# Antibody Fv variants against the mite allergen Der p 2

Target, Der p 2 from Dermatophagoides pteronyssinus: DQVDVKDCANHEIKKVLVPGCHGSEPCIIHRGKPFQLEAVFEANQNTKTAKIEIKASIDGLEVDVPGIDPNACHYMKCPLVKGQQYDIKYTWNVPKIAPKSENVVVTVKVMGDDGVLACAIATHAKIRD

Starting Fv: VH: QITLKESGPTLVKPTQTLTLTCTFSGFPLNNSIMGISWIRQPPGKALEWLALIYGKGDKENNPSLKSRLTVTKDTSKNQVVLTMTNMDPVDTATYYCARWGFTIPFDYWGQGTLVTVSS VL: DIQMTQSPSSLSTSVGDRVTITCRASQGVSNNLAWYQQKPGKAPKLLIYEANKLQSGVASRFSGSGSGTDFTFTISSLQPEDVATYFCQQTGDDGFTFGQGTKLEIK

In silico complex, binder last:
């Protein structure tokens, strides 16, 4: 379902969909299971590359999220054309030993050749079994 | 500055319970992303992960050994304790404790302690 | 219960040579793979994490690559102090399984 995210760039992201999550309600990331998301955004530049950067704050401590393929072009057709809309679907295989937390903030940034393509902050995530 | 050191018996008889202590210094164990893990290495064989405890107390055990393992921590003493029941000669190994940081795996290790299980 | 298989099991080569060691996972682990060096009687030392990231204080001649199931560890120019056993570890699933190791010697 569509989830609420905070924009941290220039509103390139049009919507974010997470199966089993809705709006600003708690969104559960289950340890040892795949976590799926879909994002629709409008490209703000012509770019040959797109790099995914994900940071999490777990109980207020910033950490790089492990197991992320940083090449967004594996999940959409590159090069990107400014003004066109792209739909990216990504699955993170959540480590079974990931730390559990009720206070998780996730920042997702996508970088192109000329700077930030998209940026979103999710503030309703929880890491549980 | 970061150190870990294993202590405990070096000879244990079959069926006995092994208790090992990891004493660490140079970092706090007080958050949800940092942990201490126990890993063993039988002579000439691959490393085997045993257990993990996070600074906030969450625990994970190797599923194949889960019924035999208990891991606890005492943050006032900078210690993590492994208890392993019903020891058998196949459990003869060097036992290590190591720091786990979630994104960066086992970045600091103790020197290890050889535990021999023999009659 | 992801198995990690290393190749070769042992390797003897000359100082200055390029060394390549491979690690294969029985299931995909994304980039959740680490490489360690272990000298006799010593604890392992972390060299590479997340497949290709060099740990702080580790010499730049060490590198890693790969994702999914197939991973490569490289020493660009072998030095005498690099004689050791090298092994991989998957860090993305339960059990934290380790490869059996590759013993590296200088001929």
């Amino acid at each position: 379902d569509q989830v609420d995210v905070k924009d941290c760039a220039n509103h390139e992201i049009k919507k974010v969909l997470v199966p089993g999550c809705h709006g600003s309600e708690p969104c559960i990331i289950h340890r040892g299971k795949p976590f799926q998301l879909e994002a629709v955004f409008e490209a703000n530049q012509n770019t040959k590359t797109a790099k995914i950067e994900i940071k999490a704050s777990i109980d207020g401590l910033e950490v790089d999220v492990p197991g992320i393929d940083p090449n967004a072009c594996h999940y959409m057709k590159c090069p990107l054309v400014k003004g066109q809309q792209y739909d990216i679907k990504y699955t993170w295989n959540v480590p079974k030993i990931a730390p559990k937390s009720e206070n998780v903030v996730v920042t997702v940034k996508v970088m192109g050749d000329d700077g930030v393509l998209a940026c979103a902050i999710a503030t309703h995530a929880k890491i549980r079994d | 500055q970061i150190t870990l050191k294993e202590s405990g018996p070096t000879l244990v008889k079959p069926t006995q319970t092994l208790t090992l202590t990891c004493t660490f210094s140079g970092f706090p164990l007080n958050n949800s992303i940092m942990g201490i893990s126990w890993i063993r290495q039988p002579p000439g064989k691959a490393l085997e992960w045993l257990a993990l405890i996070y600074g906030k107390g969450d625990k994970e055990n190797n599923p194949s050994l889960k019924s035999r393992l208990t891991v606890t921590k005492d943050t006032s003493k900078n210690q993590v304790v492994l208890t392993m029941t019903n020891m058998d000669p196949v459990d003869t190994a060097t036992y290590y404790c190591a720091r786990w940081g979630f994104t960066i795996p086992f970045d600091y290790w103790g020197q290890g302690t050889l535990v021999t299980v023999s009659s | 219960d992801i198995q990690m298989t290393q190749s070769p099991s042992s390797l003897s080569t000359s100082v200055g040579d390029r060394v390549t060691i491979t690690c294969r996972a029985s299931q995909g682990v994304s980039n959740n793979l680490a490489w360690y060096q272990q000298k006799p009687g010593k604890a392992p030392k972390l060299l590479i994490y997340e497949a290709n990231k060099l740990q702080s204080g580790v010499a730049s001649r060490f590198s890693g690559s790969g994702s999914g199931t197939d991973f490569t560890f490289t020493i660009s120019s072998l030095q005498p102090e690099d004689v050791a056993t090298y092994f991989c570890q998957q860090t993305g699933d339960d059990g934290f399984t380790f490869g059996q190791g590759t013993k590296l010697e200088i001929k």

The site comprised a hydrophobic strand surface around I58 and L61, the stretch from D64 to P70, the segment from N93 to K100, and nearby R31. Target residues carry no prefix, while H: and L: mark the antibody's heavy and light chains, each numbered sequentially.

Each mutant was made from and compared with the parent sequence, meaning the best design up to that point. All structures and effects on binding were computed, and only experiments could confirm them.

## 1. L:N31->R

L:N31->R in CDR-L1 was predicted to boost binding. The asparagine had hydrogen bonded to the backbone of G67 and I68. Arginine reached further along the loop, forming a salt bridge with D69 and resting against P70. Elsewhere, L:E50 gained a hydrogen bond to the G67 backbone and H:F102 met P95. The charge pairing and these neighboring adjustments may both have contributed. This mutant became the parent sequence.

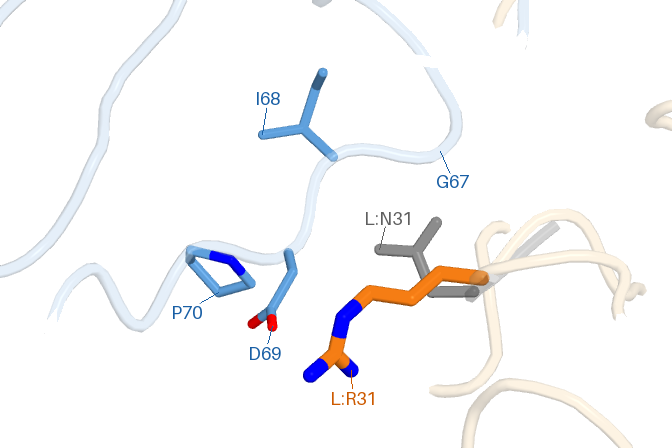
L:N31->R beside G67, I68, D69 and P70, with the old side chain gray, the new one orange and target residues blue. Each close-up shows one of several predicted models, with close polar atoms joined by dashes; only those that persist from model to model count as bonds in the text.

## 2. H:E60->L

In CDR-H2, H:E60->L was predicted to be harmless but no improvement, and was not kept. Glutamate had formed a salt bridge with R31 and touched I97, whereas leucine lay against R31, K96 and I97. H:D58 took over the pairing with R31, which may have cushioned the loss of charge.

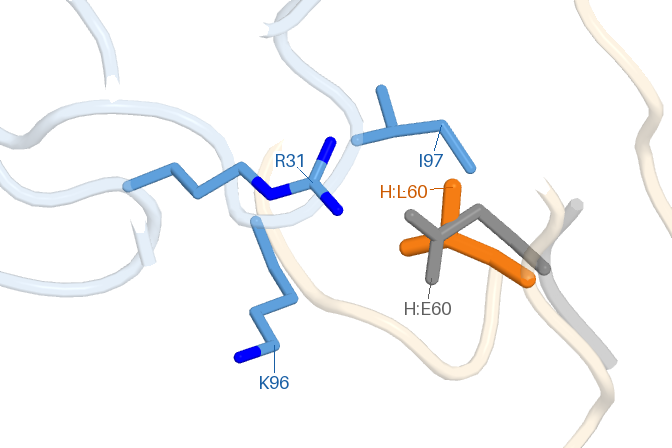
H:E60->L with target residues R31, K96 and I97.

## 3. H:S32->A

Predicted binding stayed about level with H:S32->A, so the parent sequence stood. This CDR-H1 serine had hydrogen bonded to D59, while alanine only grazed the target. The salt bridge from H:K56 to D59 also disappeared, suggesting that these polar links contributed little overall.

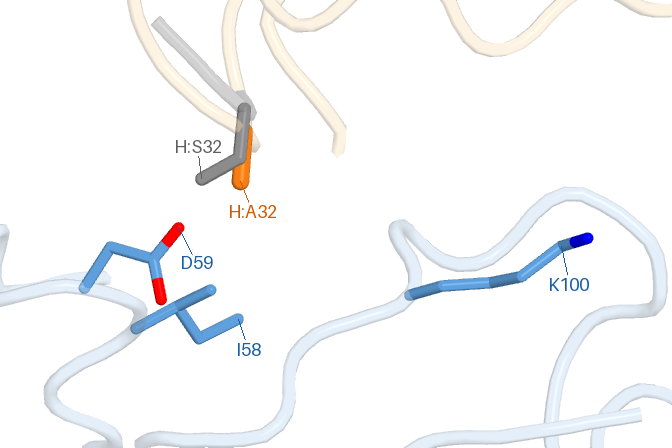
H:S32->A near I58, D59 and K100.

## 4. L:S30->Y

The CDR-L1 mutant L:S30->Y was expected to be a weaker binder and was dropped. Serine had scarcely reached G67 and N93, and tyrosine both leaned on N93 and hydrogen bonded to it. However, H:K56 lost D59, H:F102 lost P95 and L:D94 lost K96. Accommodating the ring may have cost more across the interface than it returned locally.

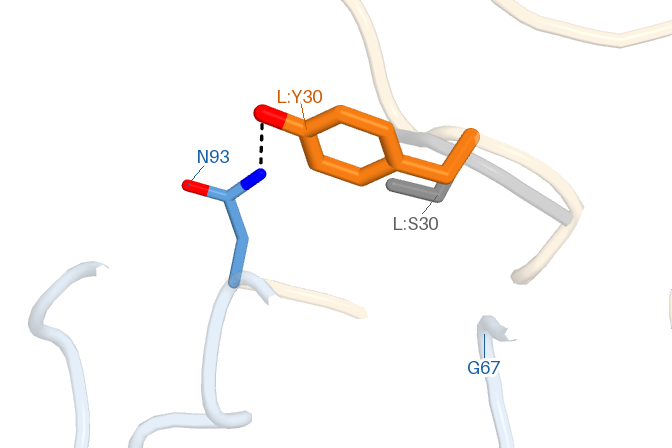
L:S30->Y alongside G67 and N93.

## 5. H:D58->Q

H:D58->Q in CDR-H2 was predicted to be slightly helpful. Aspartate had only brushed K100. The longer glutamine hydrogen bonded to the backbone of A98 and K100 and fitted against P99 and K100. Its amide can donate hydrogen bonds as well as accept them, which probably suited this exposed backbone, although the H:K56 salt bridge with D59 was lost. The change was carried forward.

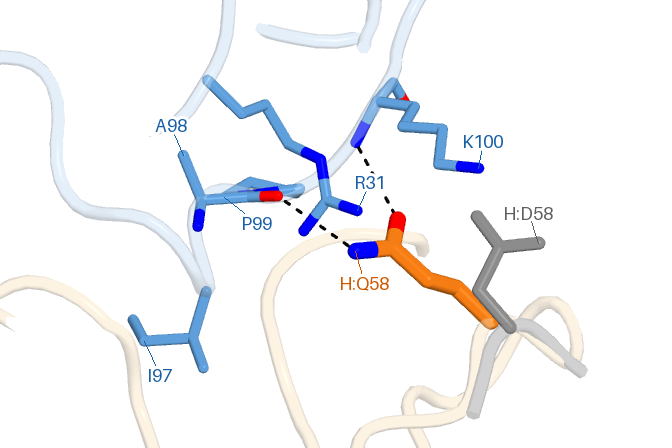
H:D58->Q among R31, I97, A98, P99 and K100.

## 6. L:N32->F

L:N32->F was predicted to leave binding much as it was, and was not adopted. The CDR-L1 asparagine's hydrogen bond to the G67 backbone gave way to ring contacts with P66, G67 and P95, while L:G92 gained a main-chain hydrogen bond with K96. The gains and losses apparently balanced.

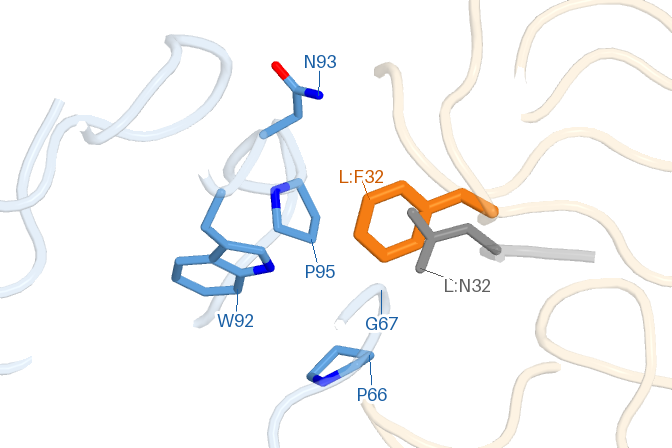
L:N32->F with P66, G67, W92, N93 and P95.

## 7. H:T103->V

The CDR-H3 change H:T103->V was predicted to diminish binding, so threonine stayed. It had sat against D64 and hydrogen bonded to its backbone. Valine, similar in shape but without a hydroxyl, touched V63 instead, and H:F102 lost P95. This modest nonpolar contact probably could not repay the missing bond.

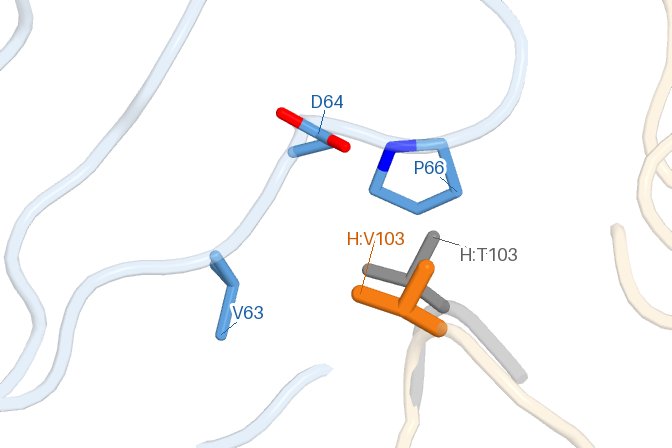
H:T103->V next to V63, D64 and P66.

## 8. H:S32->M and H:E60->Y

Together, H:S32->M and H:E60->Y were predicted to be harmful, and neither was retained. Methionine touched D59 without serine's hydrogen bond. Tyrosine kept the I97 contact and replaced the R31 salt bridge with a hydrogen bond and packing. It also bonded to the A98 backbone, which H:Q58 released, so that bond may have been merely an exchange. The decline could not be assigned to either change alone.

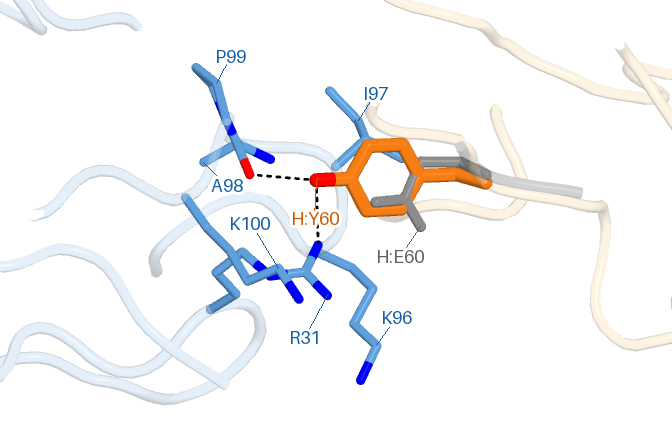
H:E60->Y with R31 and the K96 to K100 loop.

## 9. H:E60->I

A weaker binder was expected from H:E60->I, and it was set aside. Isoleucine kept the contact with I97 but lost R31, and H:F102 shifted from P95 toward V63. Leucine had still reached R31 in an earlier parent sequence, so abandoning that residue may have mattered more than losing the charge.

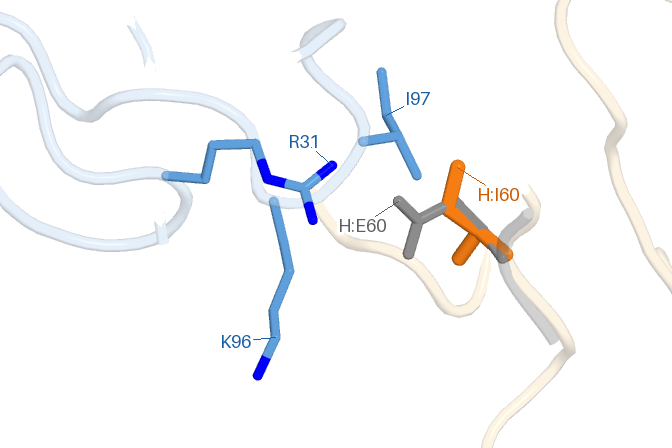
H:E60->I near R31, K96 and I97.

## 10. H:I33->V and L:G92->L

The pair H:I33->V and L:G92->L was predicted to boost binding. In CDR-H1, the smaller valine preserved contact with I58, L61 and V63 but gave up P99. In CDR-L3, where glycine had hardly met the target, leucine lay against N93 and made a main-chain hydrogen bond with K96. H:L52 also reached I97, and H:F102 reached V63.

Replacing a flexible glycine may have steadied the loop, but neither change was tested alone. Both entered the parent sequence.

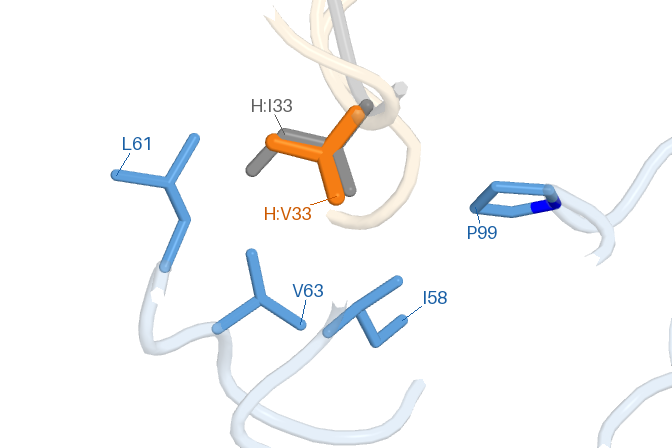
H:I33->V beside I58, L61, V63 and P99.

## 11. H:E60->Y and H:F102->L

Combining H:E60->Y with H:F102->L made little predicted difference, and the parent sequence remained. Tyrosine again traded the R31 salt bridge for packing and took over the A98 backbone bond from H:Q58. In CDR-H3, leucine kept P66 and P99 but lost phenylalanine's reach to I58, V63, P95 and A98. The contacts did not explain why so much lost packing was tolerated.

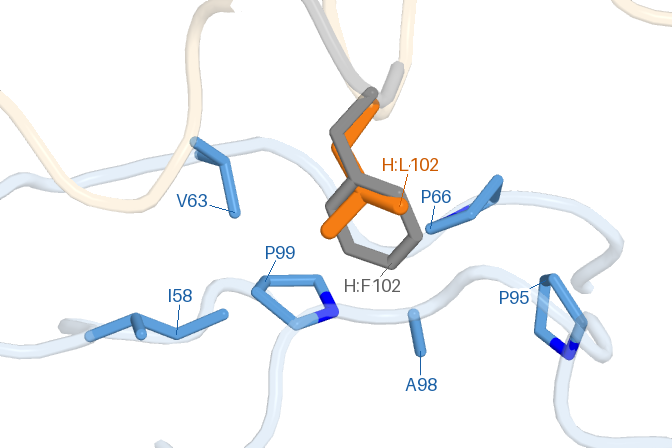
H:F102->L among I58, V63, P66, P95, A98 and P99.

## 12. L:R31->S and L:E50->L

L:R31->S with L:E50->L was predicted to be harmless, though without benefit, and was not kept. Serine gave up the D69 salt bridge and the P70 contact. Leucine in CDR-L2 stayed on P66 but lost glutamate's hydrogen bond to the G67 backbone. Although L:L92 gained P95, the contacts did not readily account for the even result, which suggested that the D69 pairing was not indispensable.

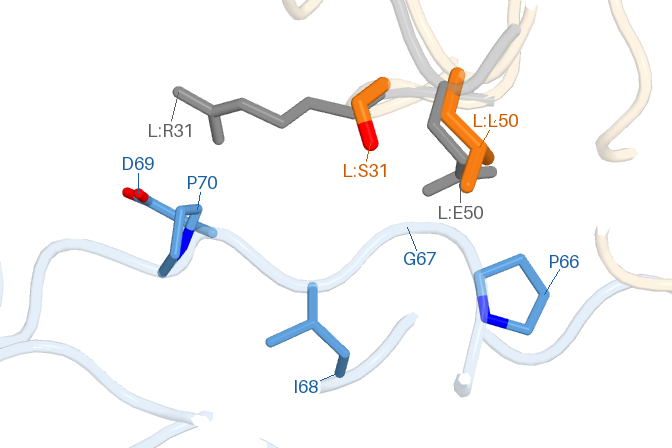
L:R31->S and L:E50->L along the P66 to P70 loop.

## 13. H:T103->F

The H:T103->F mutant was expected to bind about as well as the parent sequence and did not replace it. Like valine, phenylalanine lost the hydrogen bond to the D64 backbone, but its ring spread across D64, V65 and P66. H:F102 meanwhile exchanged V63 for W92. The broader packing plausibly supplied compensation that valine could not.

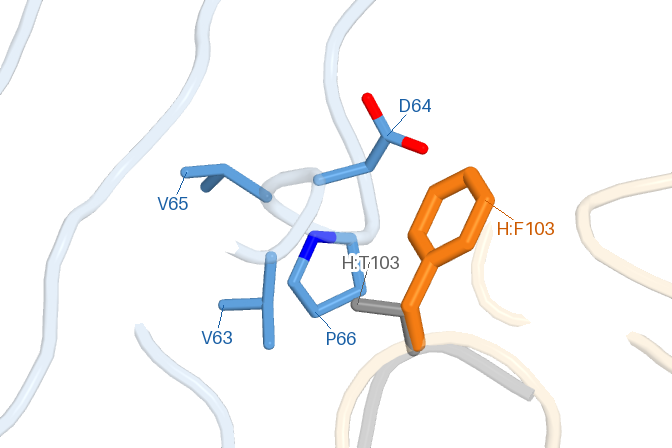
H:T103->F with V63, D64, V65 and P66.

## 14. H:E60->F

No clear shift in binding was predicted for H:E60->F, so glutamate was retained. The ring covered R31 and I97 without a salt bridge, while H:Q58 lost its bond to A98 and H:L52 left I97. As with leucine, packing against the long arginine side chain seemed able to stand in for charge pairing.

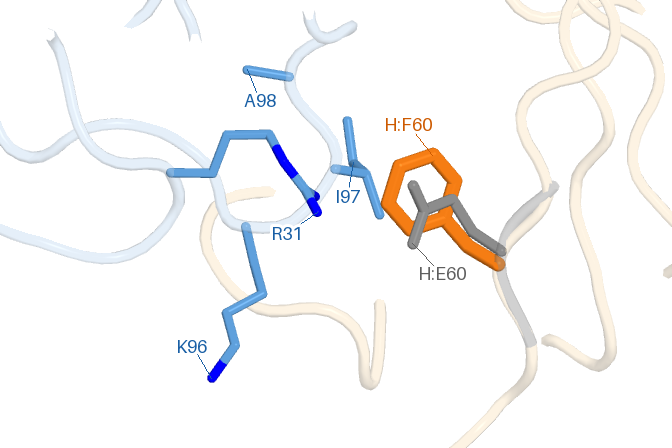
H:E60->F beside R31, K96, I97 and A98.

## 15. H:V33->M and H:T103->R

H:V33->M plus H:T103->R was predicted to diminish binding, and the pair was discarded. Methionine met the same hydrophobic residues as valine. Arginine lay along V63 and D64, losing the backbone hydrogen bond without forming a salt bridge, and L:E50 lost its bond to G67. Those missing bonds were a plausible cause, though the effects of the two changes could not be separated.

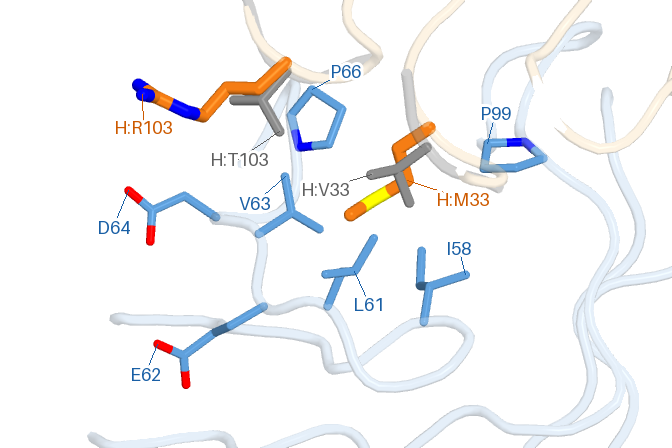
H:V33->M and H:T103->R with I58, L61 to D64, P66 and P99.

## 16. L:L92->Y and L:F96->M

The CDR-L3 changes L:L92->Y and L:F96->M were predicted to be neutral together and were not carried forward. Tyrosine preserved the main-chain bond with K96 and extended from N93 onto V94 and P95, while methionine took phenylalanine's place against I97. The heavy chain lost some packing at L61, V63 and I97, perhaps offsetting the added surface.

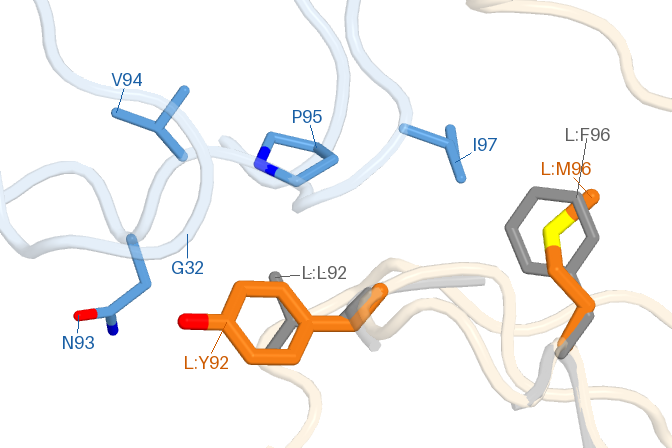
L:L92->Y and L:F96->M near G32, N93, V94, P95 and I97.

## 17. L:D93->Y

With L:D93->Y, expected binding was essentially unchanged, and the parent sequence was kept. Both side chains only skimmed K96, so this CDR-L3 position probably lay too far toward the rim for a ring to help.

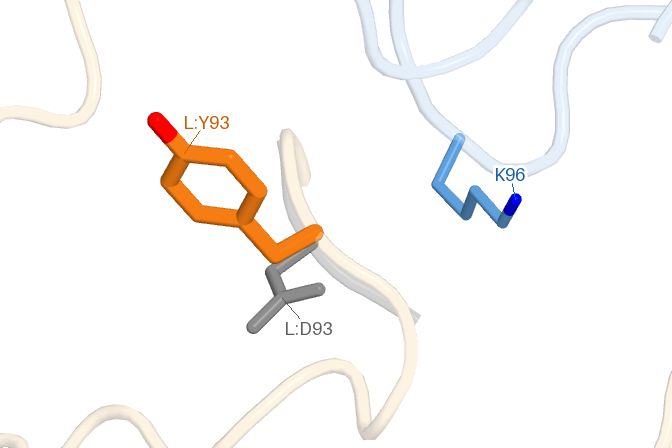
L:D93->Y next to K96.

## Final design

The best design was mutant 10, which carried L:N31->R, H:D58->Q, H:I33->V and L:G92->L. It was expected to be a far stronger binder than the starting Fv, and its interface was modelled with confidence.

Final Fv: VH: QITLKESGPTLVKPTQTLTLTCTFSGFPLNNSVMGISWIRQPPGKALEWLALIYGKGQKENNPSLKSRLTVTKDTSKNQVVLTMTNMDPVDTATYYCARWGFTIPFDYWGQGTLVTVSS VL: DIQMTQSPSSLSTSVGDRVTITCRASQGVSRNLAWYQQKPGKAPKLLIYEANKLQSGVASRFSGSGSGTDFTFTISSLQPEDVATYFCQQTLDDGFTFGQGTKLEIK

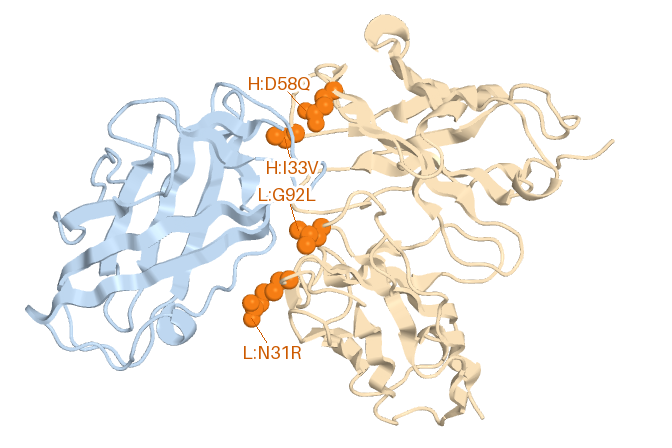
The final complex, with Der p 2 pale blue, the Fv pale orange and side chains that differ from the start as orange spheres.

## What Der p 2 wanted from a binder

The predictions favored a hydrophobic center edged by hydrogen bonds to the target's backbone. H:V33 covered I58, L61 and V63, while H:L52, H:W100 and L:F96 gathered around I97. H:F102 spanned the strand patch and nearby prolines, although leucine was tolerated there alongside H:E60->Y.

Around that center, the best model used H:Y54 and a neutral amide at H:58 to bond to the I97 to K100 backbone. Leucine at L:92 was favored when paired with valine at H:33. Arginine at L:31, facing D69, was preferred to asparagine, though serine did about as well when accompanied by L:E50->L. H:60 appeared to need a side chain that engaged R31, either by charge, as glutamate did, or by packing, as leucine and phenylalanine did. H:103 suited threonine's hydroxyl or a broad aromatic ring.

The predictions disfavored isoleucine at H:60, valine at H:103 and tyrosine at L:30, as well as H:S32->M with H:E60->Y and H:V33->M with H:T103->R. Simply adding aromatic bulk brought no predicted gain, often coming with lost contacts elsewhere in the interface.